# A nanobody against a Tessaracoccus THUMP-like domain

A loop leucine offered a hydrophobic foothold on this THUMP-like domain-containing protein from Tessaracoccus, near a strand that mixed acidic and nonpolar residues. The binder was a nanobody, numbered here sequentially along its chain, as was the target. All structures and binding outcomes were computed, not measured.

Target: MDTVYATTFEVDEVLPYDVKVLRRWVADRGVGTLEIKKRAIDVDPAELRRKLRPKGLGAATLILARTLAGTVAIAARRVGR

Starting nanobody: QVQLVESGGGLVQAGGSLRLSCAASGSGIRVHYMGWYRQAPGKQRDFLAVIYSAGYTYYADSVKGRFTISRDNAKNTAYLQMNSLKVEDTAVYYCAALILNGTLRLYWGQGTQVTVSS

This is the structural model for those sequences.
Amino acid sequence: MDTVYATTFEVDEVLPYDVKVLRRWVADRGVGTLEIKKRAIDVDPAELRRKLRPKGLGAATLILARTLAGTVAIAARRVGR
Amino acid sequence: QVQLVESGGGLVQAGGSLRLSCAASGSGIRVHYMGWYRQAPGKQRDFLAVIYSAGYTYYADSVKGRFTISRDNAKNTAYLQMNSLKVEDTAVYYCAALILNGTLRLYWGQGTQVTVSS
């Protein structure tokens, strides 16, 4: 018998997709465990994670998405159930 | 119900200034960014400027130095100060906002006409 669990996200804020902005955000929030998700965007998540230098004790998810104003990074938290 | 309302458009002489406002309203909304776009007759809608809730701003090259975007987070309102207006700035100006109200979505205002006369 299989049990299916769904994971949802709560949106904390929306940031411009700009490495300097995101690196500062990661540092200010003390993020160490960083998950990067994307849709139809030419970004290597592992390379971006290295550039953002996550070294803290916290966890966060960045979801990359295109808008009419360019690419944004949606800062979100996983909420399990 | 989420609404975006633009105001401040009108007729202005070339070289003049206008200030546009865009107010987002709705119960329990969080406005993450607000931006301005314009569409002249027969042309596509062009990006002008955007401001994020954290204060980051970006401008199209065509308006840098003449237009300034700002926001009042307490009022969920963005402003576009337009200086040194030219006849080619004549267009319908639209506000857009990325708003969380259960779901994160992009909303558009109805537009406000700006006409710059020589």

## The strand and its flanks

The first design was Tyr58Lys+Leu104His. In the binder, CDR2's Tyr58 had rested on target Pro16, and CDR3's Leu104 on target Ile74. With these swaps, predicted binding was far weaker, and no reliable pose emerged. Both put polar groups against nonpolar partners, so either could have been responsible.

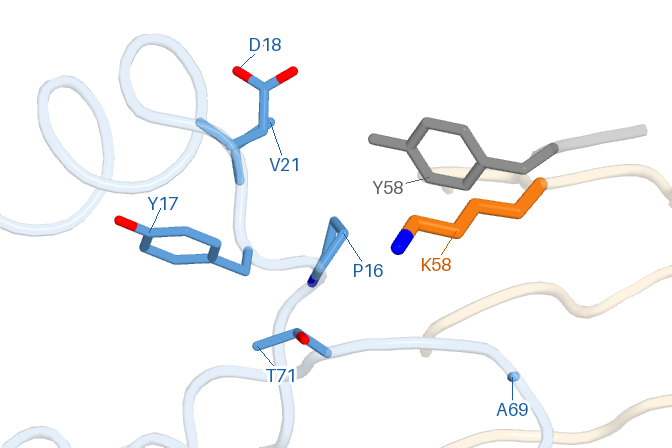
Tyr58Lys near target Pro16 and Val21, with the old side chain gray, the new one orange and target residues blue. Throughout, dashed lines are the polar contacts of just the one model drawn; the text follows the consensus of the predictions, so the two can differ.

Leu100Phe enlarged a CDR3 residue that had grazed target Val11. It yielded a binder expected to grip about as firmly as the starting design, which was retained. The ring lay against target Glu10 and Val11, but this extra contact apparently added little.

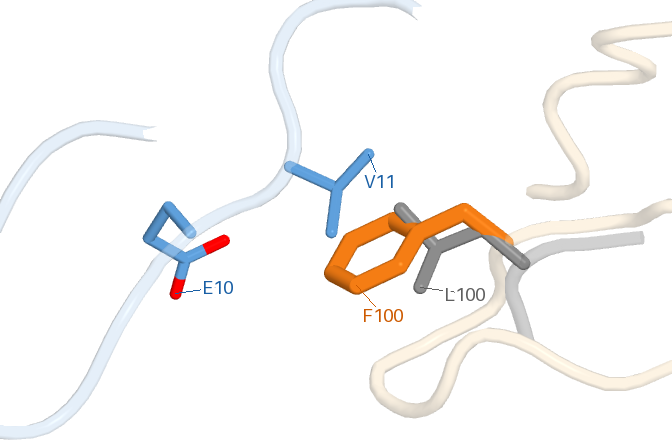
Leu100Phe beside target Glu10 and Val11.

Arg30Lys+Tyr33His changed CDR1. Arg30 had hydrogen-bonded to the backbone of target Val11 and Asp12, while Tyr33 had hydrogen-bonded to target Thr67 and packed against it, Ala69 and Val72. The variant was dropped, with much poorer predicted binding and no dependable pose. Lysine lacks arginine's broad hydrogen-bonding head and histidine lacks tyrosine's reach; either loss might have mattered.

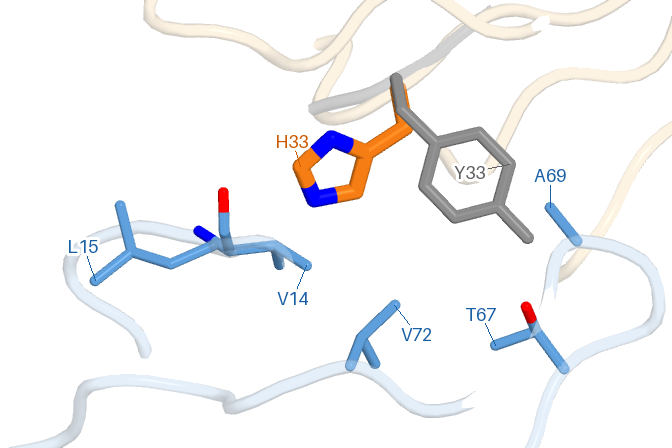
Tyr33His laid onto the earlier pose, near target Thr67, Ala69 and Val72.

Leu98Arg replaced a CDR3 contact with target Val14. With it, the binder appeared in the model to bind far less tightly. It could not be placed with confidence, perhaps because a long, charged side chain suited this nonpolar spot poorly.

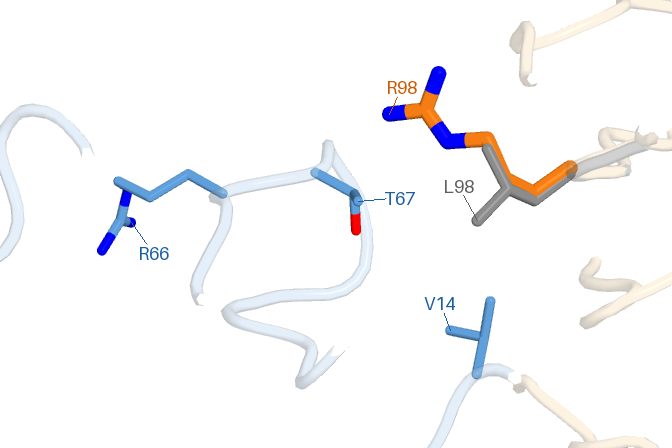
Leu98Arg laid onto the earlier pose, near target Val14, Arg66 and Thr67.

His32Phe altered a CDR1 ring that had leaned on target Glu13 and Val14. It gave a firmer predicted grip and became the best design so far. Phe32 kept both contacts and added target Val11, suggesting that a fully nonpolar ring better matched the two valines.

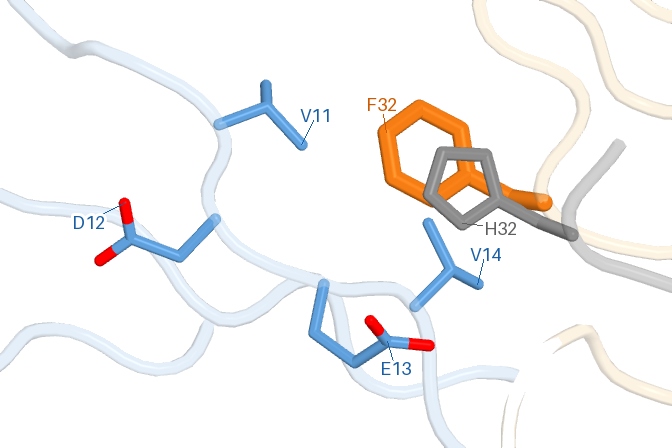
His32Phe against target Val11, Glu13 and Val14.

## The CDR3 tip and the core contacts

Asn101Arg changed a CDR3 residue with no lasting target contact. Predicted binding showed no real gain or loss, and the swap was set aside. Arg101 also stayed clear of the target, which probably explained the indifference. Elsewhere, binder Phe47 picked up target Ala69 and binder Tyr33 lost target Val72.

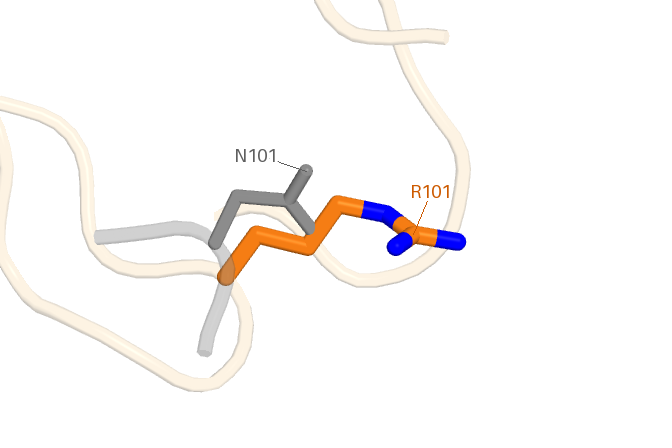
Asn101Arg, with no target residue close enough to be drawn.

Phe32Asn+Tyr33Trp replaced the rings covering target Val11, Glu13 and Val14 on one side and Thr67, Ala69 and Val72 on the other. With this pair, modelled binding fell sharply, leaving no trustworthy pose. Asparagine gave up nonpolar surface and tryptophan may have been too bulky, but their effects were not separated.

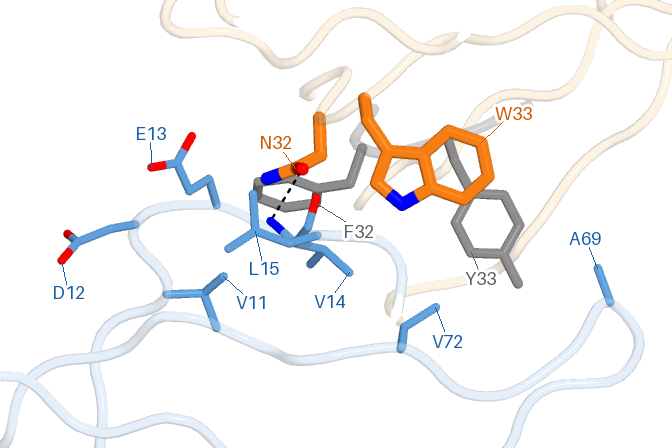
Phe32Asn+Tyr33Trp near target Val11, Val14, Ala69 and Val72.

Leu98Asp+Leu104Tyr replaced the CDR3 leucines touching target Val14 and Ile74. It yielded a far looser predicted grip than the best design so far, and the pose was uncertain. As with arginine earlier, a charge at binder position 98 may have been unwelcome, although Tyr104 could also have contributed.

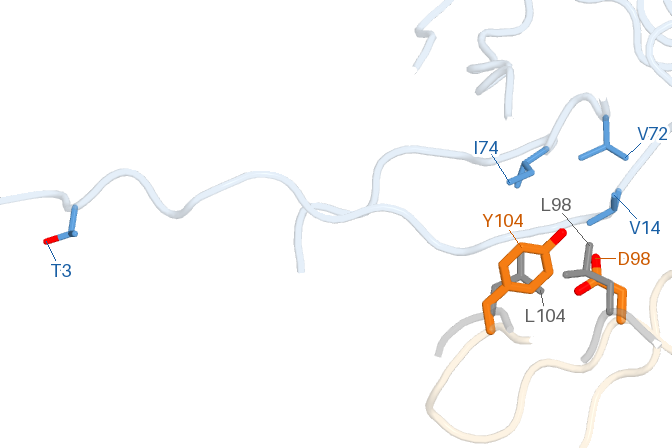
Leu98Asp+Leu104Tyr near target Thr3, Val14, Val72 and Ile74.

Phe32Tyr added a hydroxyl to the ring lying on target Val11, Glu13 and Val14. The variant was predicted to bind worse and was dropped. Tyr32 kept those contacts and hydrogen-bonded to the Val11 backbone, while binder Tyr33 lost target Val72. The new bond may not have repaid the cost of taking the hydroxyl out of water.

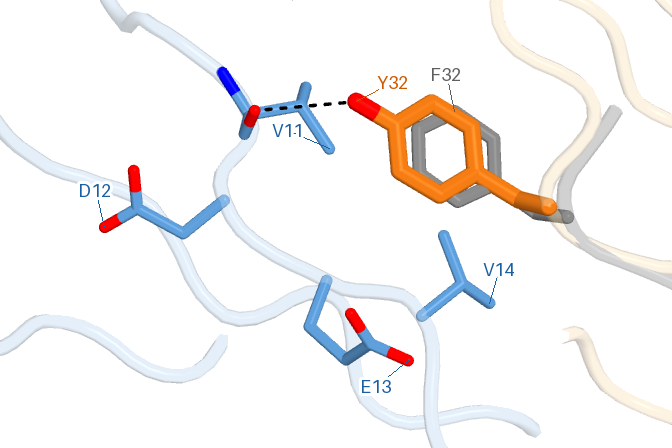
Phe32Tyr beside target Val11, Asp12, Glu13 and Val14.

## Around the target's Pro16 and Leu68

Tyr33Leu+Tyr58Asp removed two binder rings, the first from target Thr67, Ala69 and Val72 and the second from Pro16. With both swaps, the binder was predicted to bind more tightly, making this the best design so far. Leu33 settled against target Val14 and Leu68, Asp58 made no persistent contact, and framework Tyr37 lost its hydrogen bond to the target's Ala69 backbone. These contacts did not clearly explain the gain or assign it to either swap.

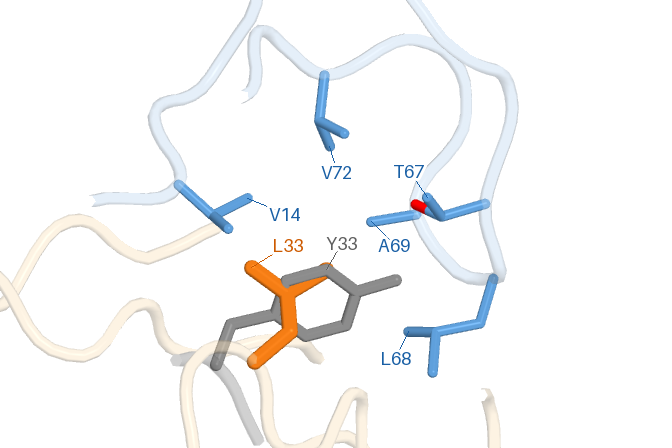
Tyr33Leu among target Val14, Thr67, Leu68, Ala69 and Val72.

Tyr52Leu shrank a CDR2 residue that had spanned target Val14, Leu15, Pro16 and Val72. The computed grip was much weaker, so tyrosine stayed. Leu52 no longer reached Val72, and binder Leu98 lost Val14. The broad ring seemed necessary to bridge this patch and perhaps to support neighbouring contacts.

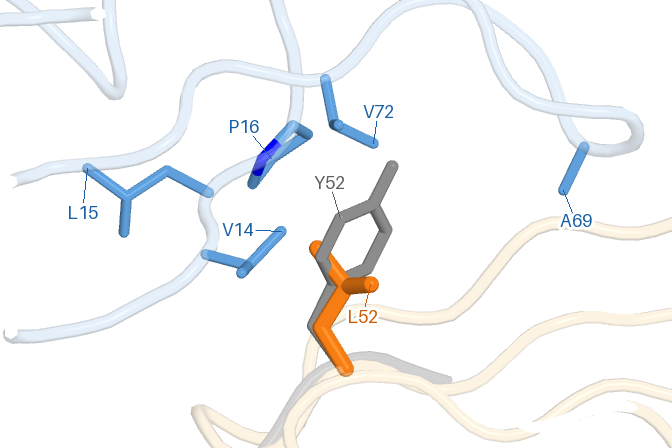
Tyr52Leu near target Val14, Leu15, Pro16 and Val72.

Ser53His+Leu106Asp paired a CDR2 position that lacked regular contact with a CDR3 position touching target Leu68. The variant was a keeper, with better predicted binding, and became the best design so far. His53 hydrogen-bonded to target Glu13, Asp106 still lay against Leu68, and binder Ala96 joined it there. The new bond may have helped, but neither swap was tested alone.

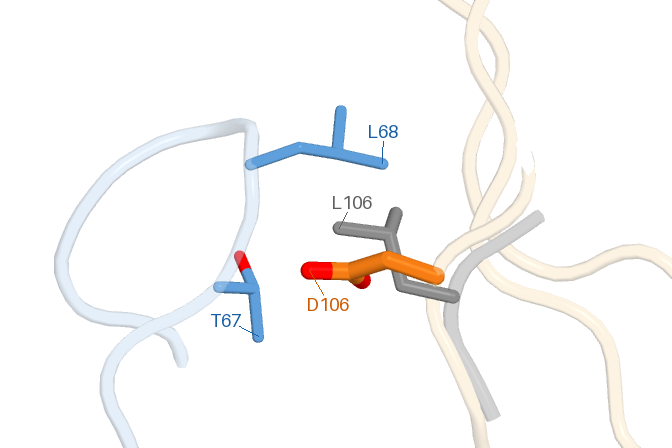
Leu106Asp beside target Thr67 and Leu68.

Tyr56Arg replaced the CDR2 ring on target Pro16 and Val21. With it, the binder appeared to bind far less tightly in the prediction and was discarded. Arg56 kept Pro16 but lost Val21, and binder Ala96 left target Leu68. Binder Leu33 and Leu98 gained contacts with target Leu68 and Met1, respectively, and binder Leu104 formed a backbone hydrogen bond with target Val4. These apparently could not replace the ring's nonpolar coverage.

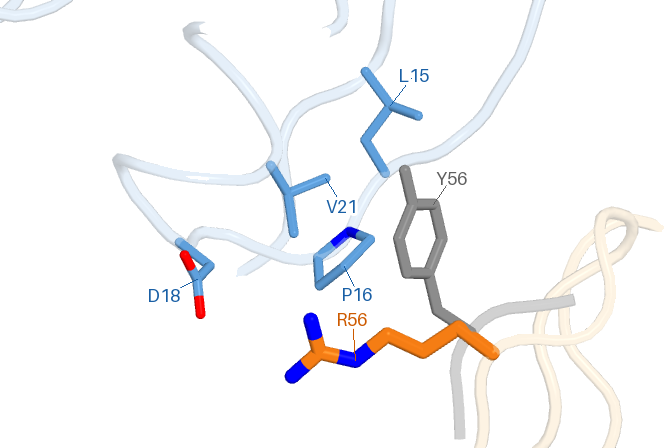
Tyr56Arg near target Leu15, Pro16, Asp18 and Val21.

Leu33Tyr restored the original residue where leucine had been touching target Val14. It yielded a firmer predicted grip and became the best design so far. Tyr33 again packed against target Thr67, Ala69 and Val72 and hydrogen-bonded to Thr67, now also bonding to the backbone of Leu68 and Ala69. Binder Trp108 regained Leu68, while binder Val50 and Ala96 lost their contacts with Ala69 and Leu68. Tyrosine seemed to suit this loop by combining packing with hydrogen bonding. The earlier gain might therefore have come from Asp58, though the surrounding sequence had since changed.

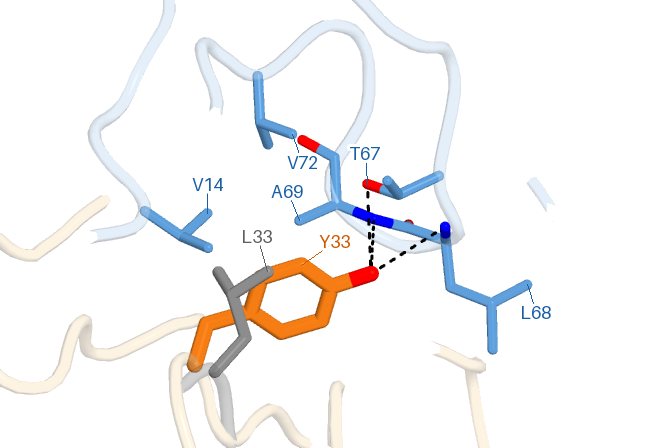
Leu33Tyr among target Val14, Thr67, Leu68, Ala69 and Val72.

## CDR3 and the target's N-terminus

Gly102Ser+Thr103Ser changed binder residues that had brushed target Ala6 and rested on target Thr3, respectively. Predicted binding was about level, and the pair was not kept. Ser102 held no stable contact and Ser103 shifted to target Asp2, suggesting that this edge tolerated small changes.

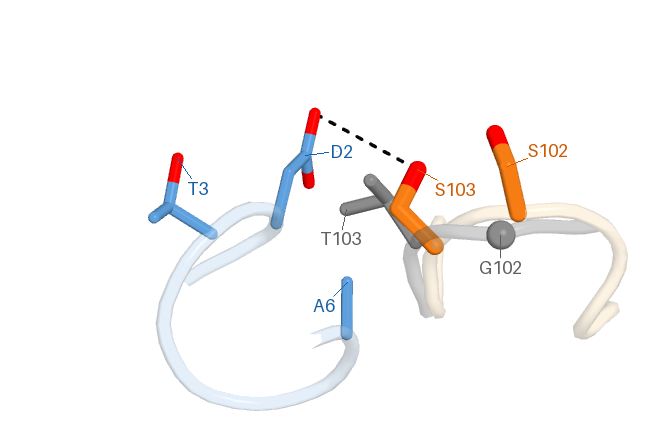
Gly102Ser+Thr103Ser near target Asp2, Thr3 and Ala6.

Leu104Arg replaced a binder side chain lying against target Met1 and Ile74. With it, modelled binding was weaker, so leucine stayed. Arg104 retained Ile74 but lost Met1, probably because its charged tip matched these nonpolar partners poorly.

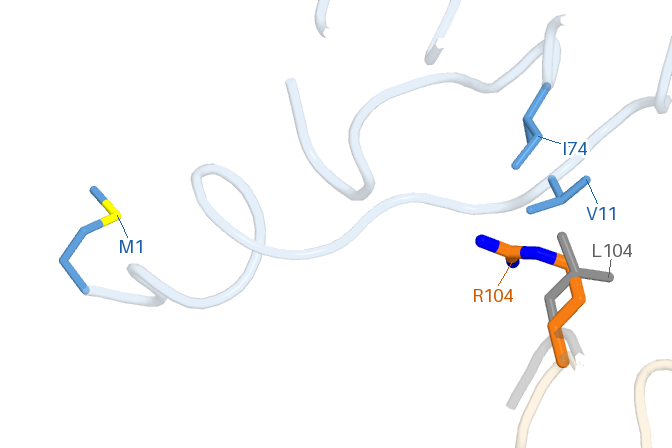
Leu104Arg near target Met1, Val11 and Ile74.

## What the target asked of a binder

The best design overall carried His32Phe+Ser53His+Tyr58Asp+Leu106Asp. It was predicted to bind far better than the start, with a confidently modelled interface.

Final nanobody: QVQLVESGGGLVQAGGSLRLSCAASGSGIRVFYMGWYRQAPGKQRDFLAVIYHAGYTDYADSVKGRFTISRDNAKNTAYLQMNSLKVEDTAVYYCAALILNGTLRDYWGQGTQVTVSS

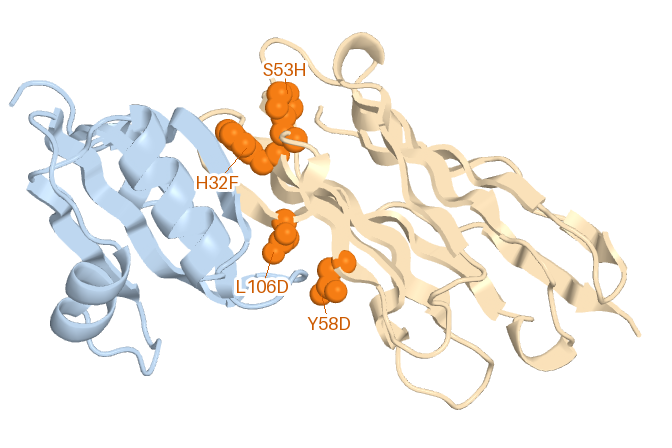
The final complex, with the target pale blue, the binder pale orange and side chains that differ from the start shown as orange spheres.

The predictions favored aromatic coverage of the target's nonpolar surface: binder Phe32 over Val11 and Val14, Tyr52 across Val14, Leu15, Pro16 and Val72, and Tyr56 over Pro16 and Val21. They also favored the binder's leucines at 98 and 104, which met target Met1 along with Val14 and Ile74, respectively.

At the target's Leu68 loop, the preferred design combined packing with hydrogen bonds. Binder Tyr33, Tyr37 and Asp106 bonded to its backbone, and Trp108 packed against the leucine. Binder Arg30 anchored the backbone of target Val11 and Asp12. His53 and Asp58 came with improved designs, but neither held a steady contact in the final model.

The predictions argued against arginine at binder positions 56, 98 and 104, leucine in place of Tyr52, and a hydroxyl on Phe32. The swaps tried at binder positions 100 to 103 made little difference.